Student: The target is the CRISPR type III-B/RAMP module-associated protein Cmr5.

Target sequence: MASRQRTLEQERGNHAWQKVSDIQDKSFRTEYRALVRKLPSHIMLTGLGQTLAFLQAKAGSGSNEHHALERHLSEWVVQELTGKALKESGYSSLLLWILNAQRTTDDYRRATSETLAYVAWLKRFAEALIPENSL

Starting minibinder: SDDAEERLRLAVRLIVRAAQYARETEDEEEAEAWRRVVGEIIRALKNVSRELLKELLREIAEDYGVEIDFSDEEIDRYLEAFDS

A model of the two together, with the target as the first chain:
Amino acid sequence: MASRQRTLEQERGNHAWQKVSDIQDKSFRTEYRALVRKLPSHIMLTGLGQTLAFLQAKAGSGSNEHHALERHLSEWVVQELTGKALKESGYSSLLLWILNAQRTTDDYRRATSETLAYVAWLKRFAEALIPENSL
Amino acid sequence: SDDAEERLRLAVRLIVRAAQYARETEDEEEAEAWRRVVGEIIRALKNVSRELLKELLREIAEDYGVEIDFSDEEIDRYLEAFDS
């Protein structure tokens, strides 16, 4: 029987694979690949909250790489931290989850750690599935 | 609690940065998107008095060297940008 940590890593990877697979047919796939590669540094330099706000602002009302990545992070991380799908969690986004007054410093730290671990898989699969010259 | 104050200060820091970015960008669509982010965060602070919010915004804006007016009128405009 796999340990809880190995099982989580497998689920994290499987979820990331599915999401990147969905992206590889989008017009913004190359931009998504570039964005996910830069995101860990952005989180390390500015923090999770500012990074999520940045994604939401750059997403605007459009269908683009910023919107896609923001959704991927919110759906996976909120589900992992709460045990409920995002739509059932009472939160519309990871940003709103981390800003709730009932969150602790440990909650914020855990959300940051999970986001970084998930992005590492997204980056790995984006590099594998989305070539730089996909046209 | 100390944790609740930390979350509030995080939210206020995000508001000040988002408002700064809305001002700095030359892309009006991006500026409006940043204003909607400000409105979203302010809306999420439902149990925070307007006066406390304004005090913290002034404090954090000063710490960041950001000259942004967070009058009641401006806060209402941010909320409308998000709600619309």

Tutor: All structures and binding effects here are computed predictions, not experimental measurements.

Student: What does Trp34Phe do to the binder?

Tutor: Trp34, on binder helix 2, rests against the target's Ala53, Phe54 and Ala57. The edit is expected to hurt badly. No reliable binding arrangement emerges, perhaps because the smaller ring cannot cover that nonpolar patch.

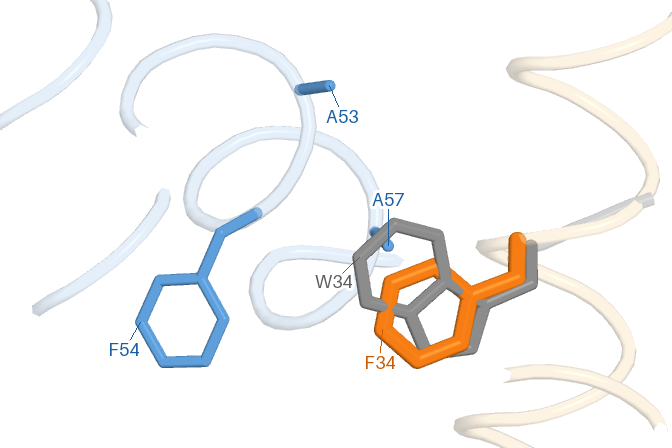
Trp34Phe overlaid on the starting pose near target Ala53, Phe54 and Ala57, with the old side chain gray, the new one orange and target residues blue. The close-ups each come from a single predicted structure, whose polar contacts are dashed; the text follows the consensus of the predictions, so the two can differ.

Student: What about Arg7Phe, on helix 1?

Tutor: Arg7 lies against target Arg103. This variant is also expected to hurt greatly. The binder's placement becomes uncertain, so there are no new contacts to explain why.

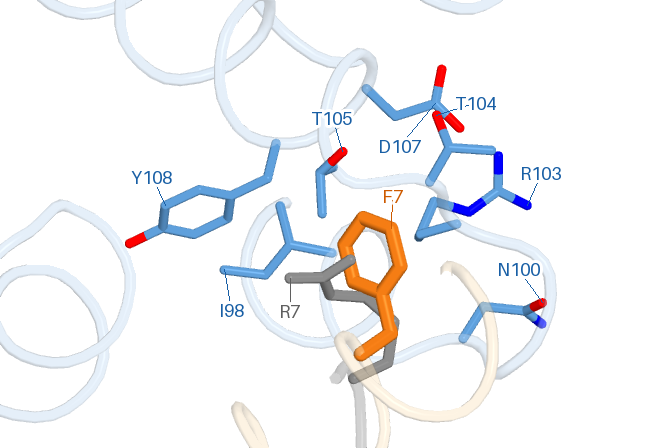
Arg7Phe near target Arg103, Thr104 and Tyr108.

Student: How does Leu14Val + Glu30Asp fare?

Tutor: Leu14, on helix 1, touches target Gly49, Gln50 and Leu99, while Glu30, on helix 2, forms a salt bridge with target Lys58. The pair is expected to help and becomes the baseline. Val14 keeps only Gly49, and Asp30 retains the bridge. Binder Arg7 gains a hydrogen bond to the target's Ile98 backbone, and binder Ala11 and Arg17 meet target Leu99 and Gln50 respectively, although binder Tyr21 loses its hydrogen bond to Gln50. Shorter side chains may let the helices settle differently, but this variant cannot separate the two edits.

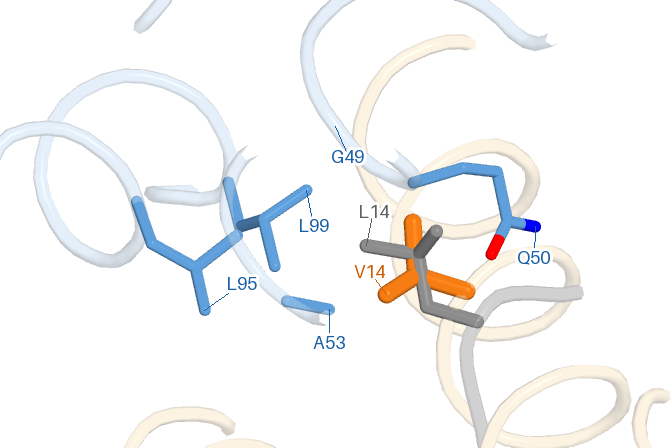
Leu14Val near target Gly49, Gln50 and Leu99.

Student: And Arg7Phe on this baseline?

Tutor: Besides bonding to the target's Ile98 backbone, Arg7 now touches its Arg103, Thr104 and Tyr108. Replacing it is expected to hurt severely. Phenylalanine reaches target Ile98, Leu99, Asn100 and Arg103, but its ring cannot supply that hydrogen bond. Binder Leu10 and Ala11 also lose Leu99, which probably adds to the cost.

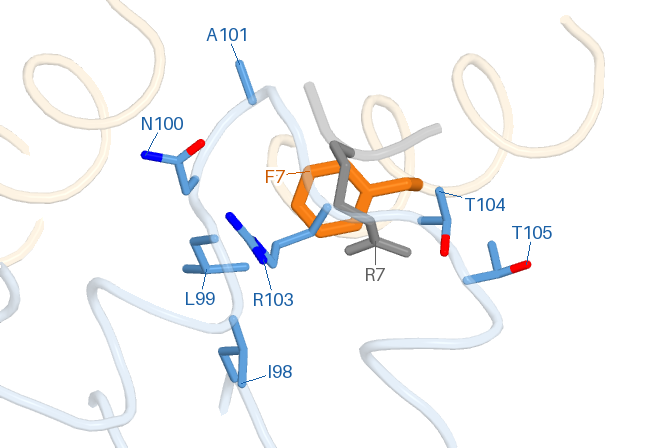
Arg7Phe near target Ile98, Leu99, Asn100 and Arg103.

Student: What happens with Arg7Phe + Trp34Phe?

Tutor: Arg7 has those same partners, and Trp34 still covers target Ala53, Phe54 and Ala57. Together the edits are expected to hurt greatly. No dependable complex is predicted, so neither appears to compensate for the other.

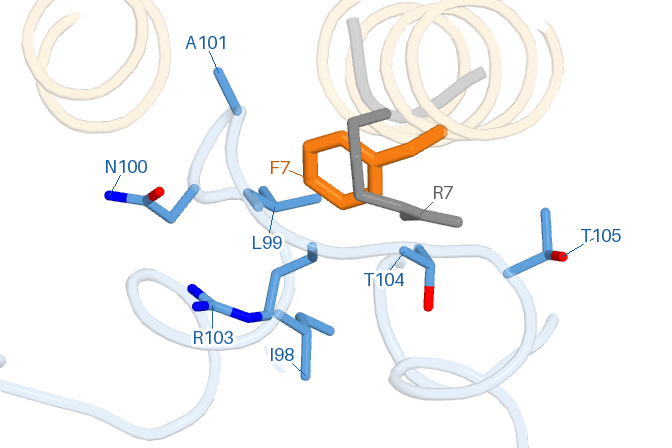
Arg7Phe near target Ile98, Arg103 and Thr104.

Student: What does Ala33Gly do?

Tutor: Ala33, on helix 2, touches target Ala57. Removing its methyl group is expected to help, and Gly33 joins the baseline. Glycine only grazes Ala57, and binder Arg7 loses its bond to target Ile98. These contacts do not explain the gain, and glycine usually destabilizes helices.

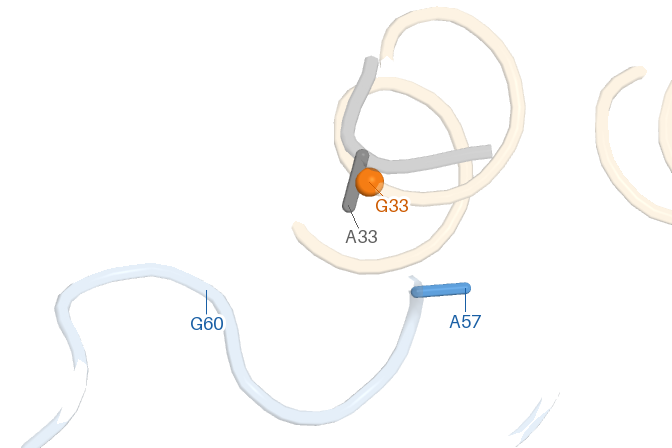
Ala33Gly near target Ala57 and Gly60.

Student: How about reversing charges with Arg13Glu + Glu40Lys?

Tutor: Arg13, on helix 1, hydrogen-bonds through its backbone to target Gln50. Glu40, on helix 2, hydrogen-bonds to target Gln56 and touches Leu96 on the same surface. The combination is expected to hurt. All those contacts persist, so the altered charge pattern may be responsible, though neither edit can be singled out.

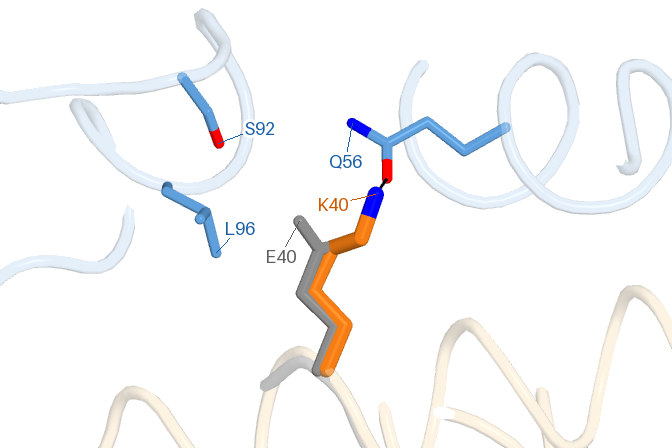
Glu40Lys near target Gln56, Ser92 and Leu96.

Student: And Val37Phe?

Tutor: Val37, on helix 2, nestles against target Ala53, Gln56 and Ala57. Phenylalanine is expected to hurt badly. The binder has no clear docking position, plausibly because the ring is too bulky to fit against that target helix.

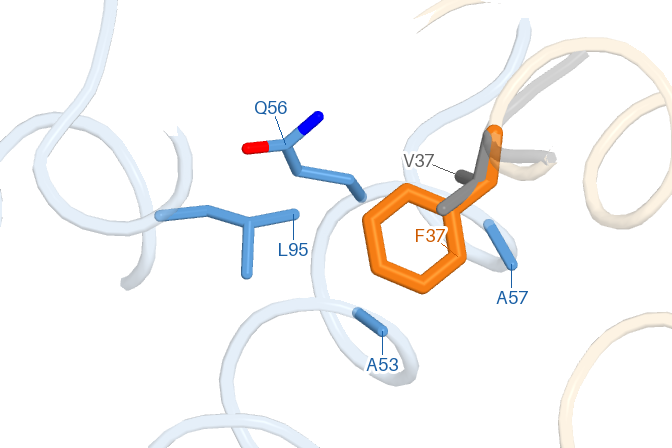
Val37Phe overlaid on the baseline pose near target Ala53, Gln56 and Ala57.

Student: What is predicted for Tyr21Phe?

Tutor: Tyr21, on helix 1, has no consistent target contact in this baseline. The edit is expected to make little difference, so tyrosine stays. Phenylalanine finds no lasting partner either, suggesting the hydroxyl contributes little here.

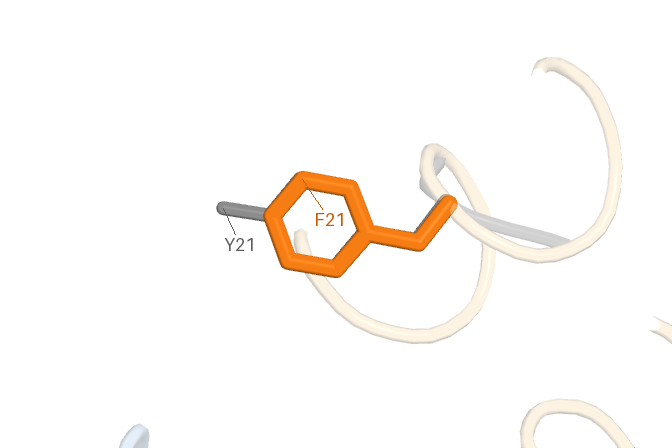
Tyr21Phe, with no target residue close enough to draw.

Student: What about Ile41Trp?

Tutor: Ile41, on helix 2, meets target Leu95 and Leu99. This edit is expected to hurt severely. No trustworthy arrangement is found, and tryptophan, though hydrophobic, may simply overfill the space beside those leucines.

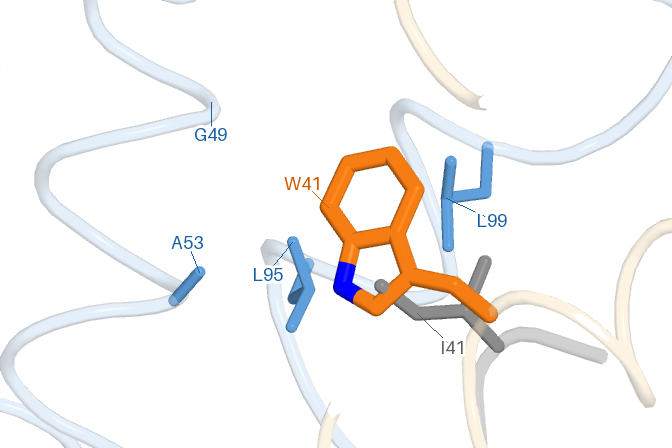
Ile41Trp near target Leu95 and Leu99.

Student: How does Glu6Leu + Leu10Arg do?

Tutor: On helix 1, Glu6 hydrogen-bonds to target Thr105, and Leu10 touches target Leu99 and Tyr108. The pair is expected to hurt. Leu6 has no stable partner, and Arg10 keeps only Tyr108. Binder Asp2 takes over from Asp3 at target Thr104 and Thr105, while binder Arg7 loses target Arg103. Either the lost hydrogen bond at position 6 or the reduced nonpolar contact at 10 could matter.

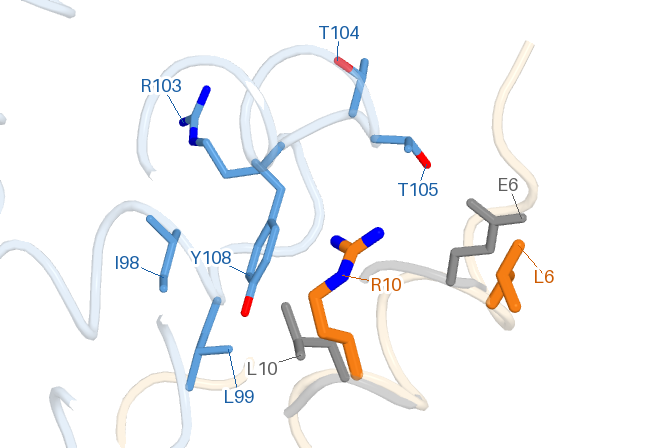
Glu6Leu + Leu10Arg near target Leu99, Thr105 and Tyr108.

Student: And Leu10Tyr alone?

Tutor: Leu10 again starts against target Leu99 and Tyr108. Tyrosine is expected to neither help nor hurt, so leucine remains. The new side chain keeps both contacts, reaches target Gly49, and hydrogen-bonds to that residue's backbone and to Tyr108. The added bonds may only repay the cost of taking a hydroxyl out of water.

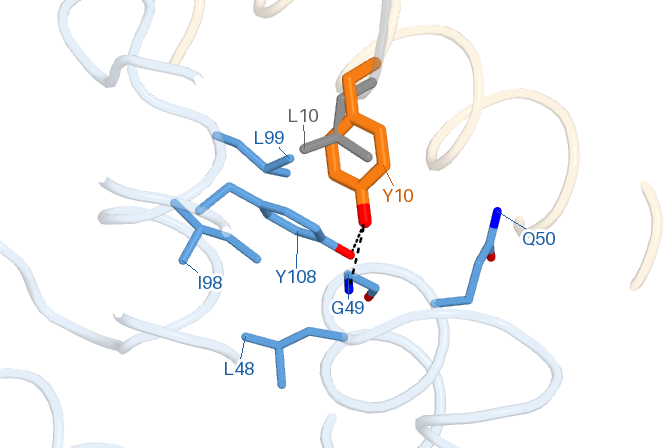
Leu10Tyr near target Gly49, Leu99 and Tyr108.

Student: What does Val14Ile change?

Tutor: Val14 touches only target Gly49. Isoleucine is expected to help, and it enters the baseline. It keeps Gly49 and reaches target Leu99, while binder Arg7 gains contact with target Asn100 and a hydrogen bond to the target's Arg103 backbone. The extra carbon probably fills a small nonpolar gap while preserving valine's branched shape.

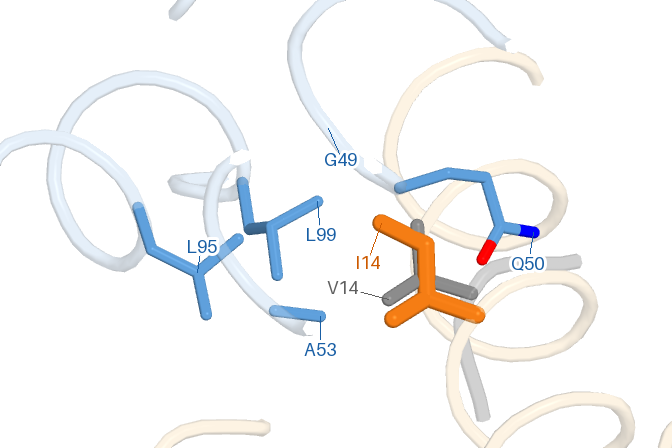
Val14Ile near target Gly49 and Leu99.

Student: What about going back with Asp30Glu?

Tutor: Asp30 lies against target Lys58 and forms a salt bridge with it. The reversal is expected to be neutral, and aspartate stays. Glutamate makes the same contacts, so either acid seems to serve. This hints that position 14 drove the earlier paired gain, although the baseline has since changed.

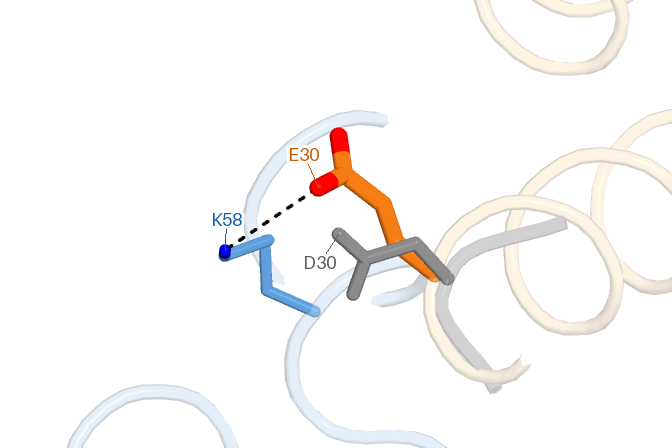
Asp30Glu beside target Lys58.

Student: How does Arg7Phe fare with Gly33 and Ile14 in place?

Tutor: Arg7 now lies along the target loop at Asn100, Ala101 and Arg103, bonding to the Arg103 backbone. Once more, the edit is expected to hurt greatly. The ring touches target Arg103, Thr104, Thr105 and Tyr108 without that bond. This loop seems to prefer a flexible, positively charged hydrogen-bond donor.

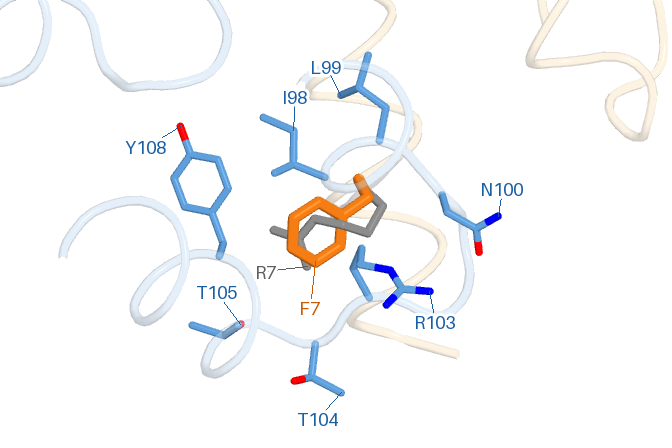
Arg7Phe near target Asn100, Arg103, Thr104 and Tyr108.

Student: And Ile14Thr?

Tutor: Ile14 sits against target Gly49 and Leu99. Threonine is expected to hurt badly. It only brushes target Gly49, Gln50, Ala53 and Leu99, and binder Arg7 loses target Asn100 and Ala101. Since similarly sized valine is tolerated, the likely problem is a polar hydroxyl in a largely nonpolar spot.

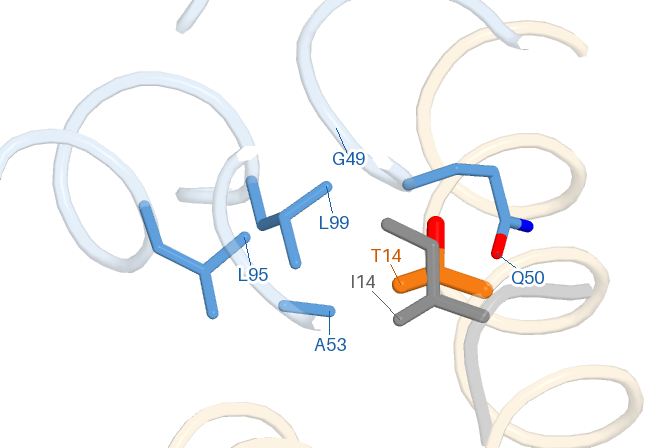
Ile14Thr near target Gly49, Gln50, Ala53 and Leu99.

Student: What does Asp3Glu do?

Tutor: Asp3, early in helix 1, touches target Thr104. Little change in binding is expected, so the baseline stands. Glutamate keeps that contact and adds hydrogen bonds to the backbone and side chain of target Thr105. Competition from water may cancel their benefit.

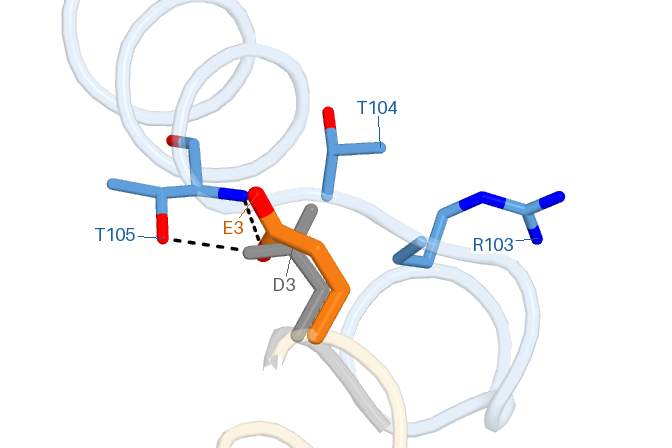
Asp3Glu near target Arg103, Thr104 and Thr105.

Student: And Tyr21Phe on the current baseline?

Tutor: Tyr21 still lacks a regular partner on the target. The edit is again expected to be neutral and is not kept. Phenylalanine makes no persistent contact either, consistent with a position outside the interface.

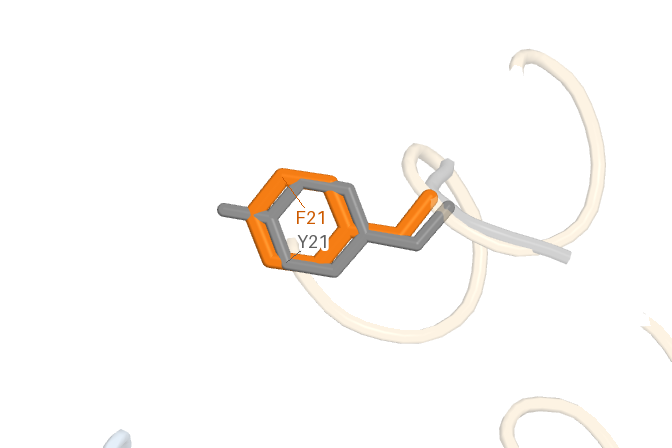
Tyr21Phe, with no target residue within drawing range.

Student: Which design is best overall?

Tutor: The one carrying Leu14Ile + Glu30Asp + Ala33Gly. Relative to the start, these edits together are expected to help greatly, and the interface is predicted with confidence.

Final sequence: SDDAEERLRLAVRIIVRAAQYARETEDEEDAEGWRRVVGEIIRALKNVSRELLKELLREIAEDYGVEIDFSDEEIDRYLEAFDS

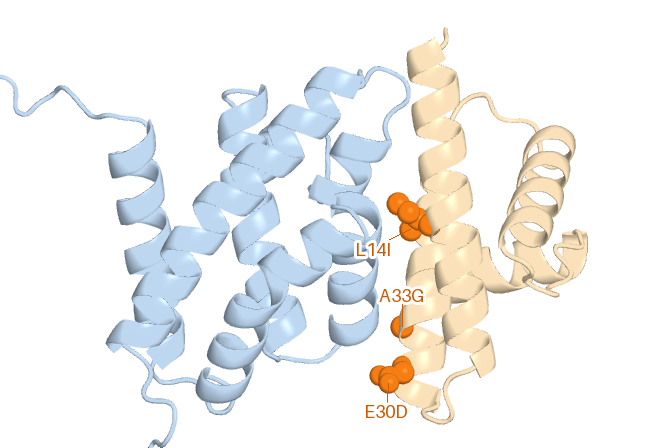
The final complex, with the target pale blue, the binder pale orange and side chains that differ from the start as orange spheres.

Student: So what does this target want from a binder?

Tutor: The predictions favor two helices presenting a closely fitted nonpolar face. Binder Leu10, Ala11, Ile14 and Ile41 gather around target Leu99, while binder Trp34 and Val37 cover target Ala53 and Ala57. Position 14 does best with isoleucine, 34 prefers tryptophan to phenylalanine, 33 prefers glycine to alanine, and 10 accepts leucine or tyrosine.

Around that face, they favor arginine at 7 against the target's Asn100 to Arg103 loop, with either acid at 30 facing target Lys58. Binder Glu6 and Glu40 hydrogen-bond to target Thr105 and Gln56 respectively, though their individual worth is untested.

They disfavor phenylalanine at 7, threonine at 14, bulky rings at 37 or 41, and the pairs Glu6Leu + Leu10Arg and Arg13Glu + Glu40Lys. Extra hydrogen bonds at 3 or 10 bring no predicted gain, so side-chain fit appears to be the better guide.